# Residue swaps in an antibody Fv against a Streptomyces DUF5133 protein

The target was a DUF5133 domain-containing protein from Streptomyces.

Target sequence: MLMPDTSVITRLIARYRAQEHYVLAAPHDDSARRRFEDTAYTLCVLMCERTARDALLAAETYVGRRIRSAAPAVGEGAASGGR

Starting Fv, numbered sequentially along each chain: VH: EVQLVESGGGLVQPGGSLRLSCAASGFTFSDNFMNWVRQAPGKGLEWVGEIFNKDFPSTTHYAESVKGRFTISRDDSKNSLYLQMNSLKTEDTAVYYCAREGPEFDDDGFYWDPLGPWGQGTTVTVSS VL: DIVMTQTPLSLSVTPGQPASISCKSSQSLLLSDGNTYLNWVLQKPGQSPQRLIYEASNRASGVPDRFSGSGSGTDFTLKISRVEAEDVGVYYCMQSLPHFTFGQGTKLEIK

The two are predicted to dock like this:
């Protein structure tokens, strides 16, 4: 798969949200804004989206789908198994 | 300011069970991921497992060496992290640390701290 | 799992002299975002581990500027320009891609 582990994407979502909150509260902190933009860019690259908003939504959907896909052990089998 | 205090370590026989606790203060516990890391006597650090924050409830991951035997849980209302250890082996003998993962502030700005700060550790000895 | 290999495993240094520790990963720690997911941690005698370097080259708060990290991809180095007595302990590299793994550690002692 070209996609990284779901836990990597989940950590990027968590980082993005924390950085966004901080940058909105401290708009003149250039270093923090740059780090936030790097996180947003990472999500855009990984999710193949042009905007951070679309990338975040795609990442959240992807993580939600993968969690739901993995959760039922009974009857479903290991859908993510085989690698 | 930030404090993590592990407890519940002790001596247990192979095949036994033990439950560790980590009490957290000085940060918004429910917003942070939490990790368990262990260190066998005279050895290096080994990641044990993780539990995600309130946005990703019930999401845990484990090292292969403990998968199926250890269970991580958290109680955000008590700012507490837990490690339930079952079917213990002599290889599980170690100091067990809890560690925070999440946003951090310093003089150089904001960053994501992958593992810090760490607690002081609690010792688990698995021996006949 | 990503295997982290440190060399040397032990280092004895005269105060005021430089020290260098190597860390190699079995896979690249450079993600497509251009960020490198490599960290250095110090465990001083009788203490819990503490953060030293994050993202390969950034010093954590309170870390003296005699510590520097470098490298990218799979090869990383921690340097101490002038070792002091307080620098004794075990240094670990740690990858922070999924499911954190540590190097074996490098014990630094004063001659």
């Amino acid at each position: 798969m070209l996609m990284p582990d779901t836990s990597v994407i989940t950590r990027l979502i968590a980082r993005y949200r924390a950085q966004e909150h901080y940058v909105l509260a401290a708009p003149h902190d250039d270093s923090a804004r740059r780090r936030f933009e790097d996180t947003a860019y990472t999500l855009c690259v990984l999710m193949c989206e042009r905007t951070a908003r679309d990338a975040l939504l795609a990442a959240e959907t992807y993580v939600g789908r993968r969690i739901r896909s993995a959760a039922p052990a009974v009857g479903e089998g290991a859908a993510s198994g085989g690698r | 300011e930030v404090q993590l205090v592990e407890s519940g370590g002790g001596l247990v026989q192979p095949g036994g069970s033990l439950r560790l606790s980590c009490a957290a203060s000085g940060f918004t516990f429910s917003d942070n991921f939490m990790n368990w890391v262990r260190q066998a006597p005279g050895k290096g650090l080994e990641w044990v497992g993780e539990i995600f924050n309130k946005d990703f409830p019930s999401t845990t991951h484990y090292a292969e060496s403990v998968k199926g035997r250890f269970t991580i849980s958290r109680d955000d209302s008590k700012n507490s992290l837990y490690l339930q250890m079952n079917s213990l082996k002599t290889e599980d003998t170690a100091v067990y640390y809890c560690a925070r993962e999440g946003p951090e502030f310093d003089d150089d700005g904001f960053y994501w701290d992958p593992l810090g700060p760490w607690g002081q550790g609690t010792t688990v000895t698995v021996s006949s | 799992d990503i295997v982290m290999t440190q060399t040397p495993l032990s280092l004895s240094v005269t105060p005021g002299q430089p020290a260098s520790i190597s860390c190699k990963s079995s896979q690249s720690l450079l993600l497509s975002d251009g960020n490198t997911y490599l960290n250095w941690v110090l465990q001083k005698p009788g203490q819990s581990p503490q953060r030293l370097i994050y993202e390969a080259s950034n010093r954590a708060s309170g870390v003296p500027d005699r510590f520097s990290g470098s490298g990218s991809g799979t090869d990383f180095t921690l340097k101490i320009s002038r070792v002091e007595a307080e620098d004794v302990g075990v240094y670990y590299c740690m990858q922070s891609l999924p499911h954190f793994t540590f190097g074996q550690g490098t014990k630094l002692e004063i001659k």

All structures and effects on binding described here were inferred from computational predictions rather than measured.

## Heavy E101Q and light Y37E

Heavy Glu101 formed a salt bridge with target Arg11, while light Tyr37 grazed target Leu12 and Arg15. Replacing both was predicted to weaken binding relative to the start. No reliable pose emerged, so the loss of the charge pair is only a plausible explanation.

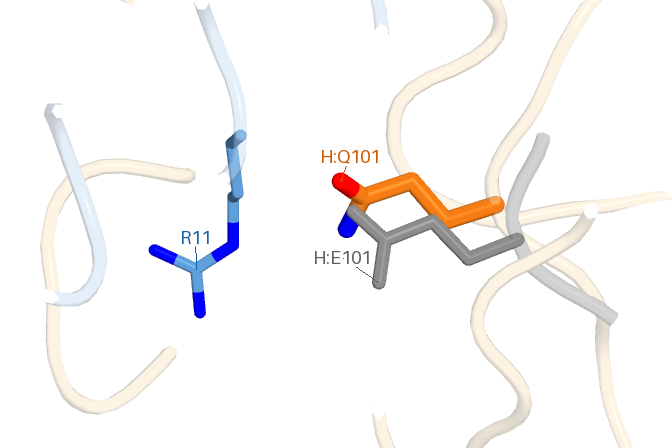
Heavy E101Q beside target Arg11, with the old side chain gray, the new one orange and the target residue blue. Each close-up shows one of several predicted models, with close polar atoms joined by dashes; only those that persist from model to model count as bonds in the text.

## Light S32G/Y54P

Light Ser32 brushed target Val45 and Leu46, and light Tyr54, in the framework, just reached target Arg35. This variant was predicted to strengthen binding and became the best design so far.

Light Gly32 made a backbone hydrogen bond to target Thr42, while light Pro54 had no steady contact. Light Phe100 also settled against target Arg11. Glycine's flexibility may have helped CDR-L1 fit the target helix, although the swaps were not tested separately.

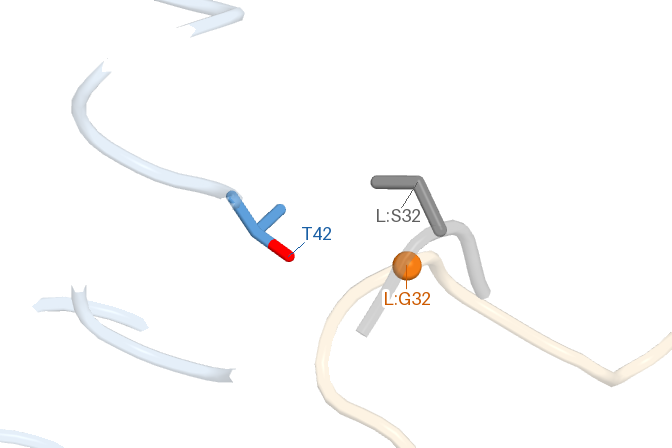
Light S32G near target Thr42, with the old binder overlaid on the variant's pose.

## Heavy S58Y/Y111D

Neither heavy Ser58 nor heavy Tyr111 touched the target consistently. Together, the swaps strengthened predicted binding, and both were carried forward.

Heavy Tyr58 still lacked a steady contact, and heavy Asp111 only skimmed target Arg35. Packing appeared between heavy Phe33 and target Thr10, heavy Phe56 and target Ala14, and light Leu31 and target Leu46. Meanwhile, heavy Asp55 lost its salt bridge to target Arg17, and light Pro98 left target Val8. An acid may suit this arginine-rich surface, but the benefit could have been indirect.

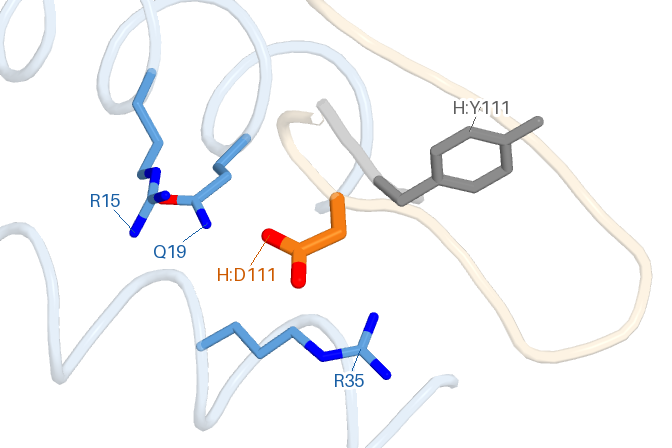
Heavy Y111D with target Arg15, Gln19 and Arg35.

## Heavy D111E and light Y37W

Heavy Asp111 lay at the edge of target Arg35, and light Tyr37 at the edge of target Leu12. Enlarging both left predicted binding about the same, so neither swap was kept.

Light Trp37 packed against target Leu12, but heavy Glu111 had no stable partner. Among other adjustments, light Asp33 lost its hydrogen bond and packing with target Thr42. Gains and losses may have cancelled.

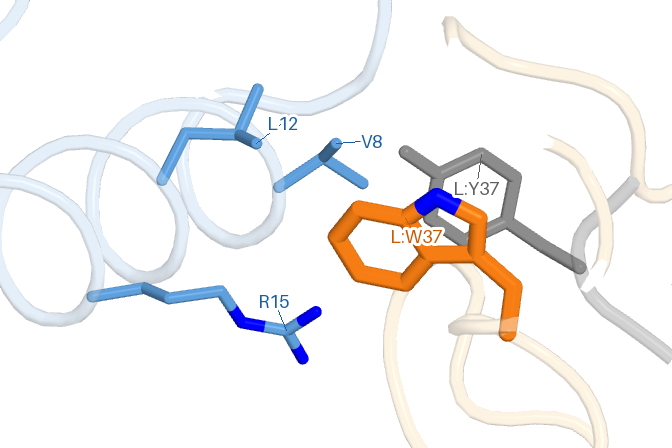
Light Y37W with target Val8, Leu12 and Arg15.

## Heavy F52T/F110Y

Heavy Phe52 rested on target Ser7, Thr10 and Arg11. Heavy Phe110 covered target Ala18, Gln19 and Tyr22 and made a backbone hydrogen bond to Arg35. Binding was predicted to weaken, and the variant was dropped.

In a shifted pose, heavy Thr52 had no steady contact, and heavy Tyr110 retained only target Ala18 and Tyr22. New salt bridges to target Arg15 and Arg35 apparently could not compensate. Threonine was probably too small to replace a ring lying across the helix.

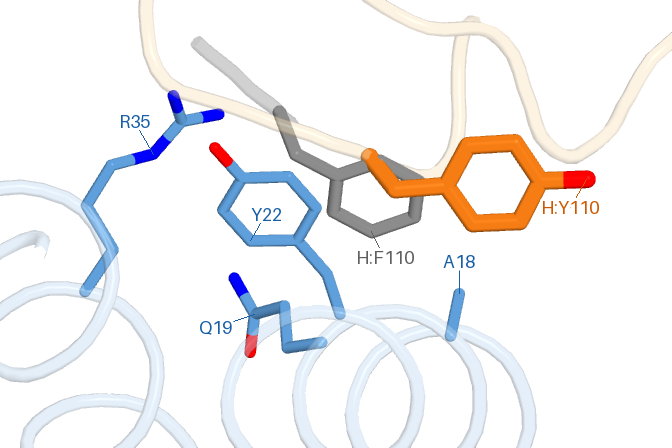
Heavy F110Y with target Ala18, Gln19, Tyr22 and Arg35.

## Heavy P57S and light P54Y

Heavy Pro57 leaned on target Ile67, whereas light Pro54 had no consistent contact. The prediction was essentially unchanged, and the best design so far stood.

Heavy Ser57 only grazed target Ile67, as the restored light Tyr54 did target Arg35. The pose moved, reconnecting heavy Asp55 with target Arg17 while taking light Asp33 off target Tyr41. Neither proline seemed essential.

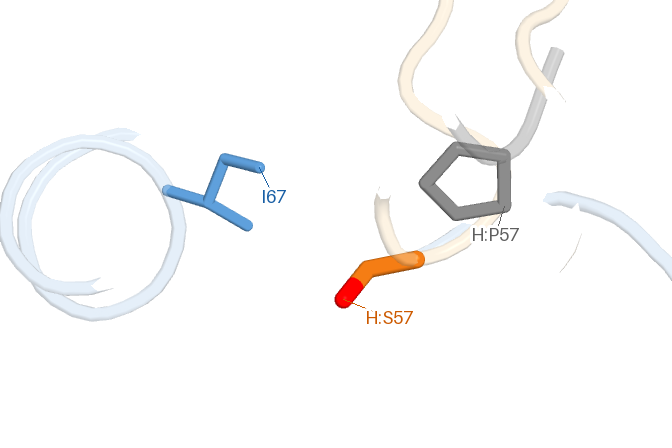
Heavy P57S beside target Ile67.

## Heavy E101Y and light H99A

Heavy Glu101 both packed against target Arg11 and paired with its charge. Light His99 made glancing contact with target Asp5, Ser7 and Arg11. These swaps were predicted to weaken binding sharply and were discarded.

Heavy Tyr101 still lay against the arginine but could not form a salt bridge, and light Ala99 lost steady contact. New backbone hydrogen bonds elsewhere did not rescue the variant. The missing charge was a likely cause, though losing the histidine may have contributed.

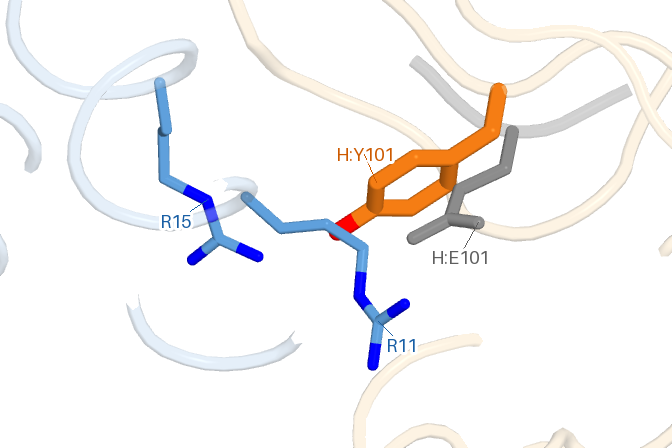
Heavy E101Y with target Arg11 and Arg15.

## Heavy F56Y/F105D

Heavy Phe56 sat on target Thr10, Ile13 and Ala14, and heavy Phe105 on target Tyr22. Predicted binding weakened greatly, so this pair was set aside.

Heavy Tyr56 kept the same partners, but heavy Asp105 made no lasting contact, and heavy Phe33 came off target Thr10. Trading aromatic packing for a small acid was the most visible loss, although a cost from the added tyrosine hydroxyl could not be excluded.

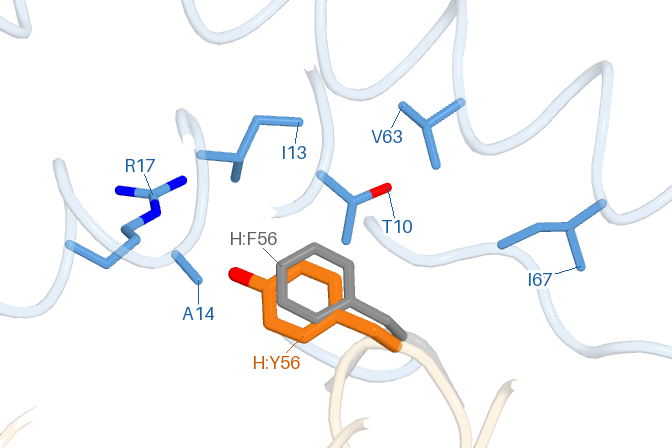
Heavy F56Y among target Thr10, Ile13, Ala14, Arg17, Val63 and Ile67.

## Heavy F105W/F110N

Both heavy phenylalanines touched target Tyr22, with heavy Phe110 also reaching target Ala18, Gln19 and Arg35. The variant roughly tied the best design so far in predicted binding and was not adopted.

Heavy Asn110 merely brushed target Arg35, but heavy Trp105 spread over target Gln19, Tyr22 and Ala32. Heavy Asp111 gained a salt bridge to target Arg15 and a hydrogen bond to Gln19. The larger ring and these polar contacts plausibly made up for the missing phenylalanine.

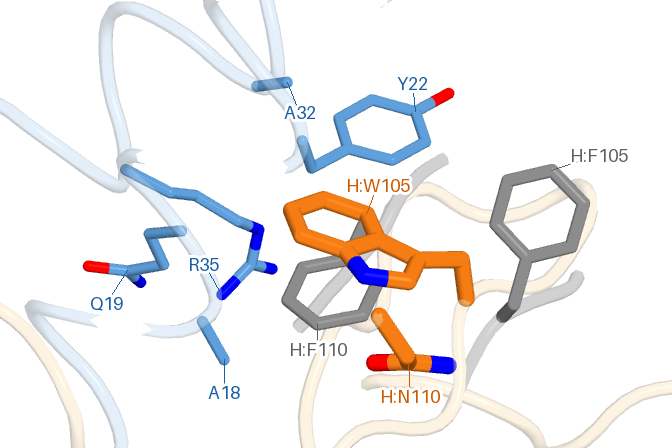
Heavy F105W/F110N with target Ala18, Gln19, Tyr22, Ala32 and Arg35.

## Heavy E101R/D111L

These swaps replaced two heavy-chain acids: Glu101, paired with target Arg11, and Asp111, just touching target Arg35. They were predicted to weaken binding severely and were not kept. The complex could not be modelled confidently, but placing a positive charge opposite target Arg11 would be expected to cause repulsion.

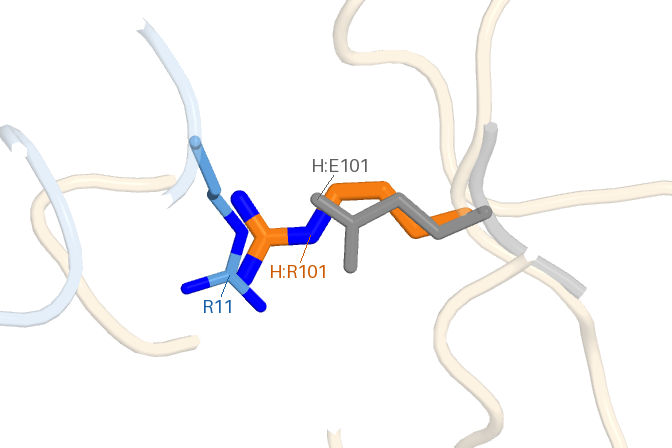
Heavy E101R near target Arg11, with the variant overlaid on the earlier design's pose.

## Heavy F110W and light E55V

Heavy Phe110 occupied the target's Ala18, Gln19 and Tyr22 patch, and light Glu55 formed a salt bridge with target Arg15. Modelled binding hardly changed, leaving the best design so far in place.

Heavy Trp110 held only target Tyr22, and light Val55 had no steady partner. However, heavy Asp111 took over the bridge to target Arg15, and heavy Asp106 paired with target Arg35. The spare CDR-H3 acids seemed to cushion the losses.

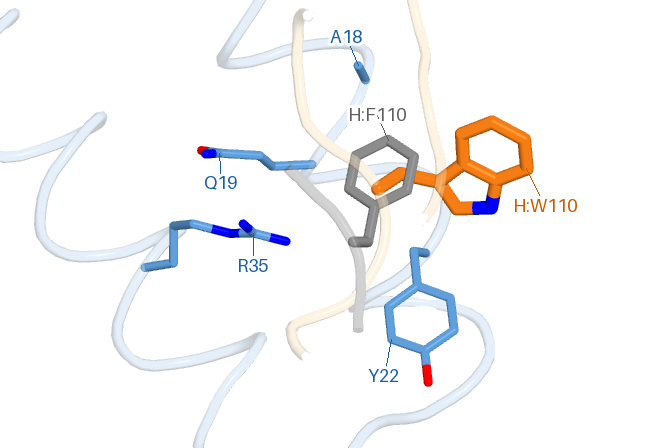
Heavy F110W with target Ala18, Gln19, Tyr22 and Arg35.

## Heavy E101D and light L97I

Heavy Glu101 lay against its salt-bridge partner, target Arg11, while light Leu97 touched target Val8. The two conservative swaps weakened predicted binding and were rejected.

Heavy Asp101 preserved the salt bridge but lost the packing. Light Ile97 stayed on target Val8, while light Asp33 left target Tyr41. This suggested that glutamate's extra carbon mattered alongside its charge.

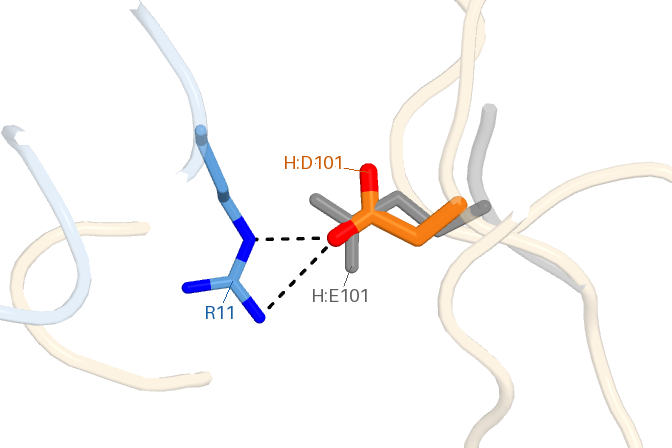
Heavy E101D beside target Arg11.

## Light L97W/P98L

In CDR-L3, Leu97 contacted target Val8 and Pro98 contacted target Asp5. No appreciable change in binding was predicted, and neither swap was retained.

Light Trp97 extended to target Leu12 and Leu46, and light Leu98 added target Val8. But light Leu31 lost target Leu46, and light Asp33 lost target Tyr41. The extra bulk apparently just redistributed packing between loops.

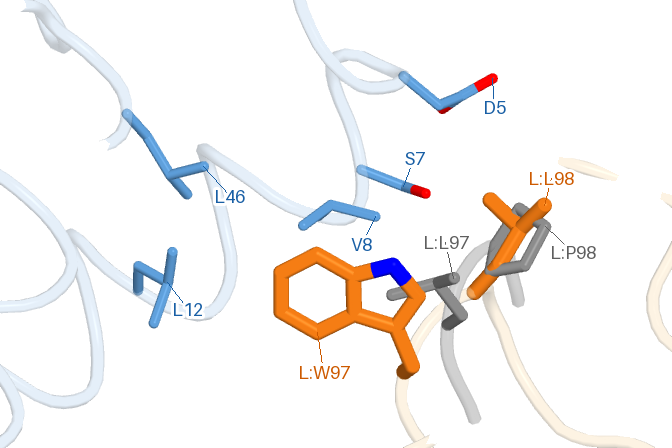
Light L97W/P98L with target Asp5, Ser7, Val8, Leu12 and Leu46.

## Heavy F33L/G109T

Heavy Phe33 spanned target Thr10, Arg11 and Ala14, while heavy Gly109 skimmed target Asp29 and Arg35. Much weaker binding was predicted, and the variant was dropped.

Heavy Leu33 only just reached target Arg11, although heavy Thr109 gained a hydrogen bond to target Arg35. The pose shifted, and light Pro98 left target Asp5. Leucine may have been a poor substitute for the flat ring, or threonine may have constrained CDR-H3.

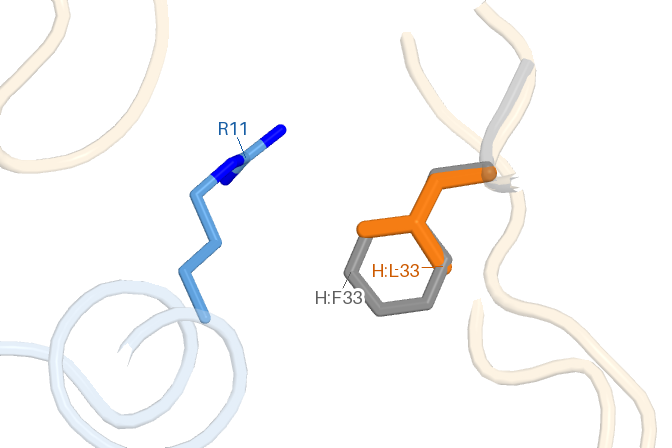
Heavy F33L near target Arg11, with the old binder overlaid on the variant's pose.

## Heavy P57S and light D33H

Heavy Pro57 touched target Ile67. Light Asp33 packed against target Tyr41 and Thr42, hydrogen bonding to the latter. The pair was predicted to strengthen binding, making this the best design so far.

Heavy Ser57 kept only a glancing contact, while light His33 stayed on target Tyr41 and hydrogen bonded to target Asp38. Histidine probably suited that acidic neighbour better than aspartate did. Heavy P57S had earlier been part of a neutral pair, which pointed toward the histidine without isolating it.

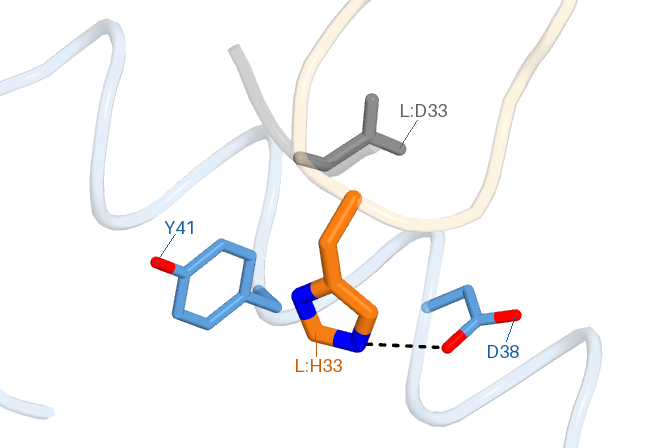
Light D33H near target Asp38 and Tyr41, with the old binder overlaid on the variant's pose.

## Heavy E101R and light H33Y

Heavy Glu101 held target Arg11, and light His33 engaged target Asp38 and Tyr41. Swapping them was predicted to weaken binding substantially, so both stayed as they were.

The Fv adopted a different pose, with heavy Arg101 at target His21 and light Tyr33 at target Phe36 and Arg53. Repulsion from target Arg11 may have disfavored the original arrangement.

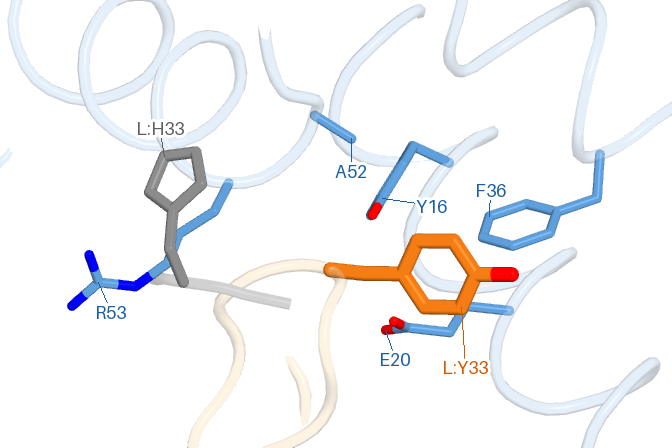
Light H33Y near target Tyr16, Glu20, Phe36, Ala52 and Arg53, with the old binder overlaid on the variant's pose.

## The final design and what the predictions favored

The overall best design carried heavy P57S/S58Y/Y111D and light S32G/D33H/Y54P. It was predicted to bind far more strongly than the start, with a confidently modelled interface.

Final sequence: VH: EVQLVESGGGLVQPGGSLRLSCAASGFTFSDNFMNWVRQAPGKGLEWVGEIFNKDFSYTTHYAESVKGRFTISRDDSKNSLYLQMNSLKTEDTAVYYCAREGPEFDDDGFDWDPLGPWGQGTTVTVSS VL: DIVMTQTPLSLSVTPGQPASISCKSSQSLLLGHGNTYLNWVLQKPGQSPQRLIPEASNRASGVPDRFSGSGSGTDFTLKISRVEAEDVGVYYCMQSLPHFTFGQGTKLEIK

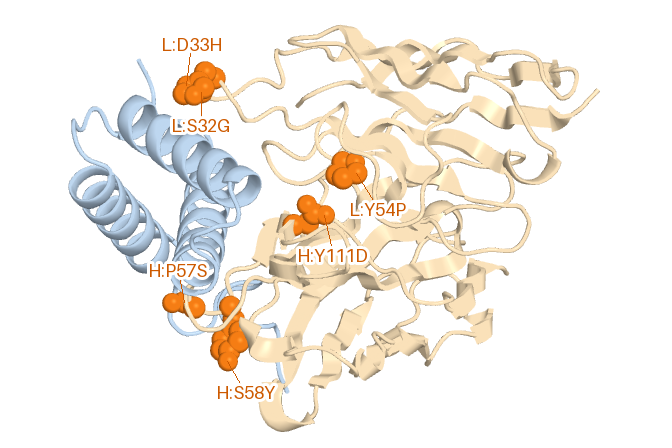
The final complex, with the target pale blue, the binder pale orange and side chains that differ from the start as orange spheres.

The predictions favored acids facing the target's arginines. Glutamate at heavy 101, opposite target Arg11, was the clearest case: every variant replacing it fared worse, though each included a second swap. Heavy Glu50 shared that arginine, while light Glu55 and heavy Asp111 paired with target Arg15 and Arg35, respectively.

They also favored aromatic rings along the helix from target Ser7 to Tyr22, supplied by heavy Phe33, Phe52, Phe56, Phe105, Phe110 and Trp112. Heavy 110 tolerated change in some combinations. Near target Asp38, Tyr41, Thr42 and Leu46, the preferred light chain combined hydrophobic Leu31, flexible Gly32 and hydrogen-bonding His33 and Asn35.

The changes to avoid were neutralizing, shortening or reversing the charge of heavy Glu101, and removing the rings at heavy 33, 52 or 105. Extra bulk near target Val8 and Leu12 brought no predicted gain in the pairs tried.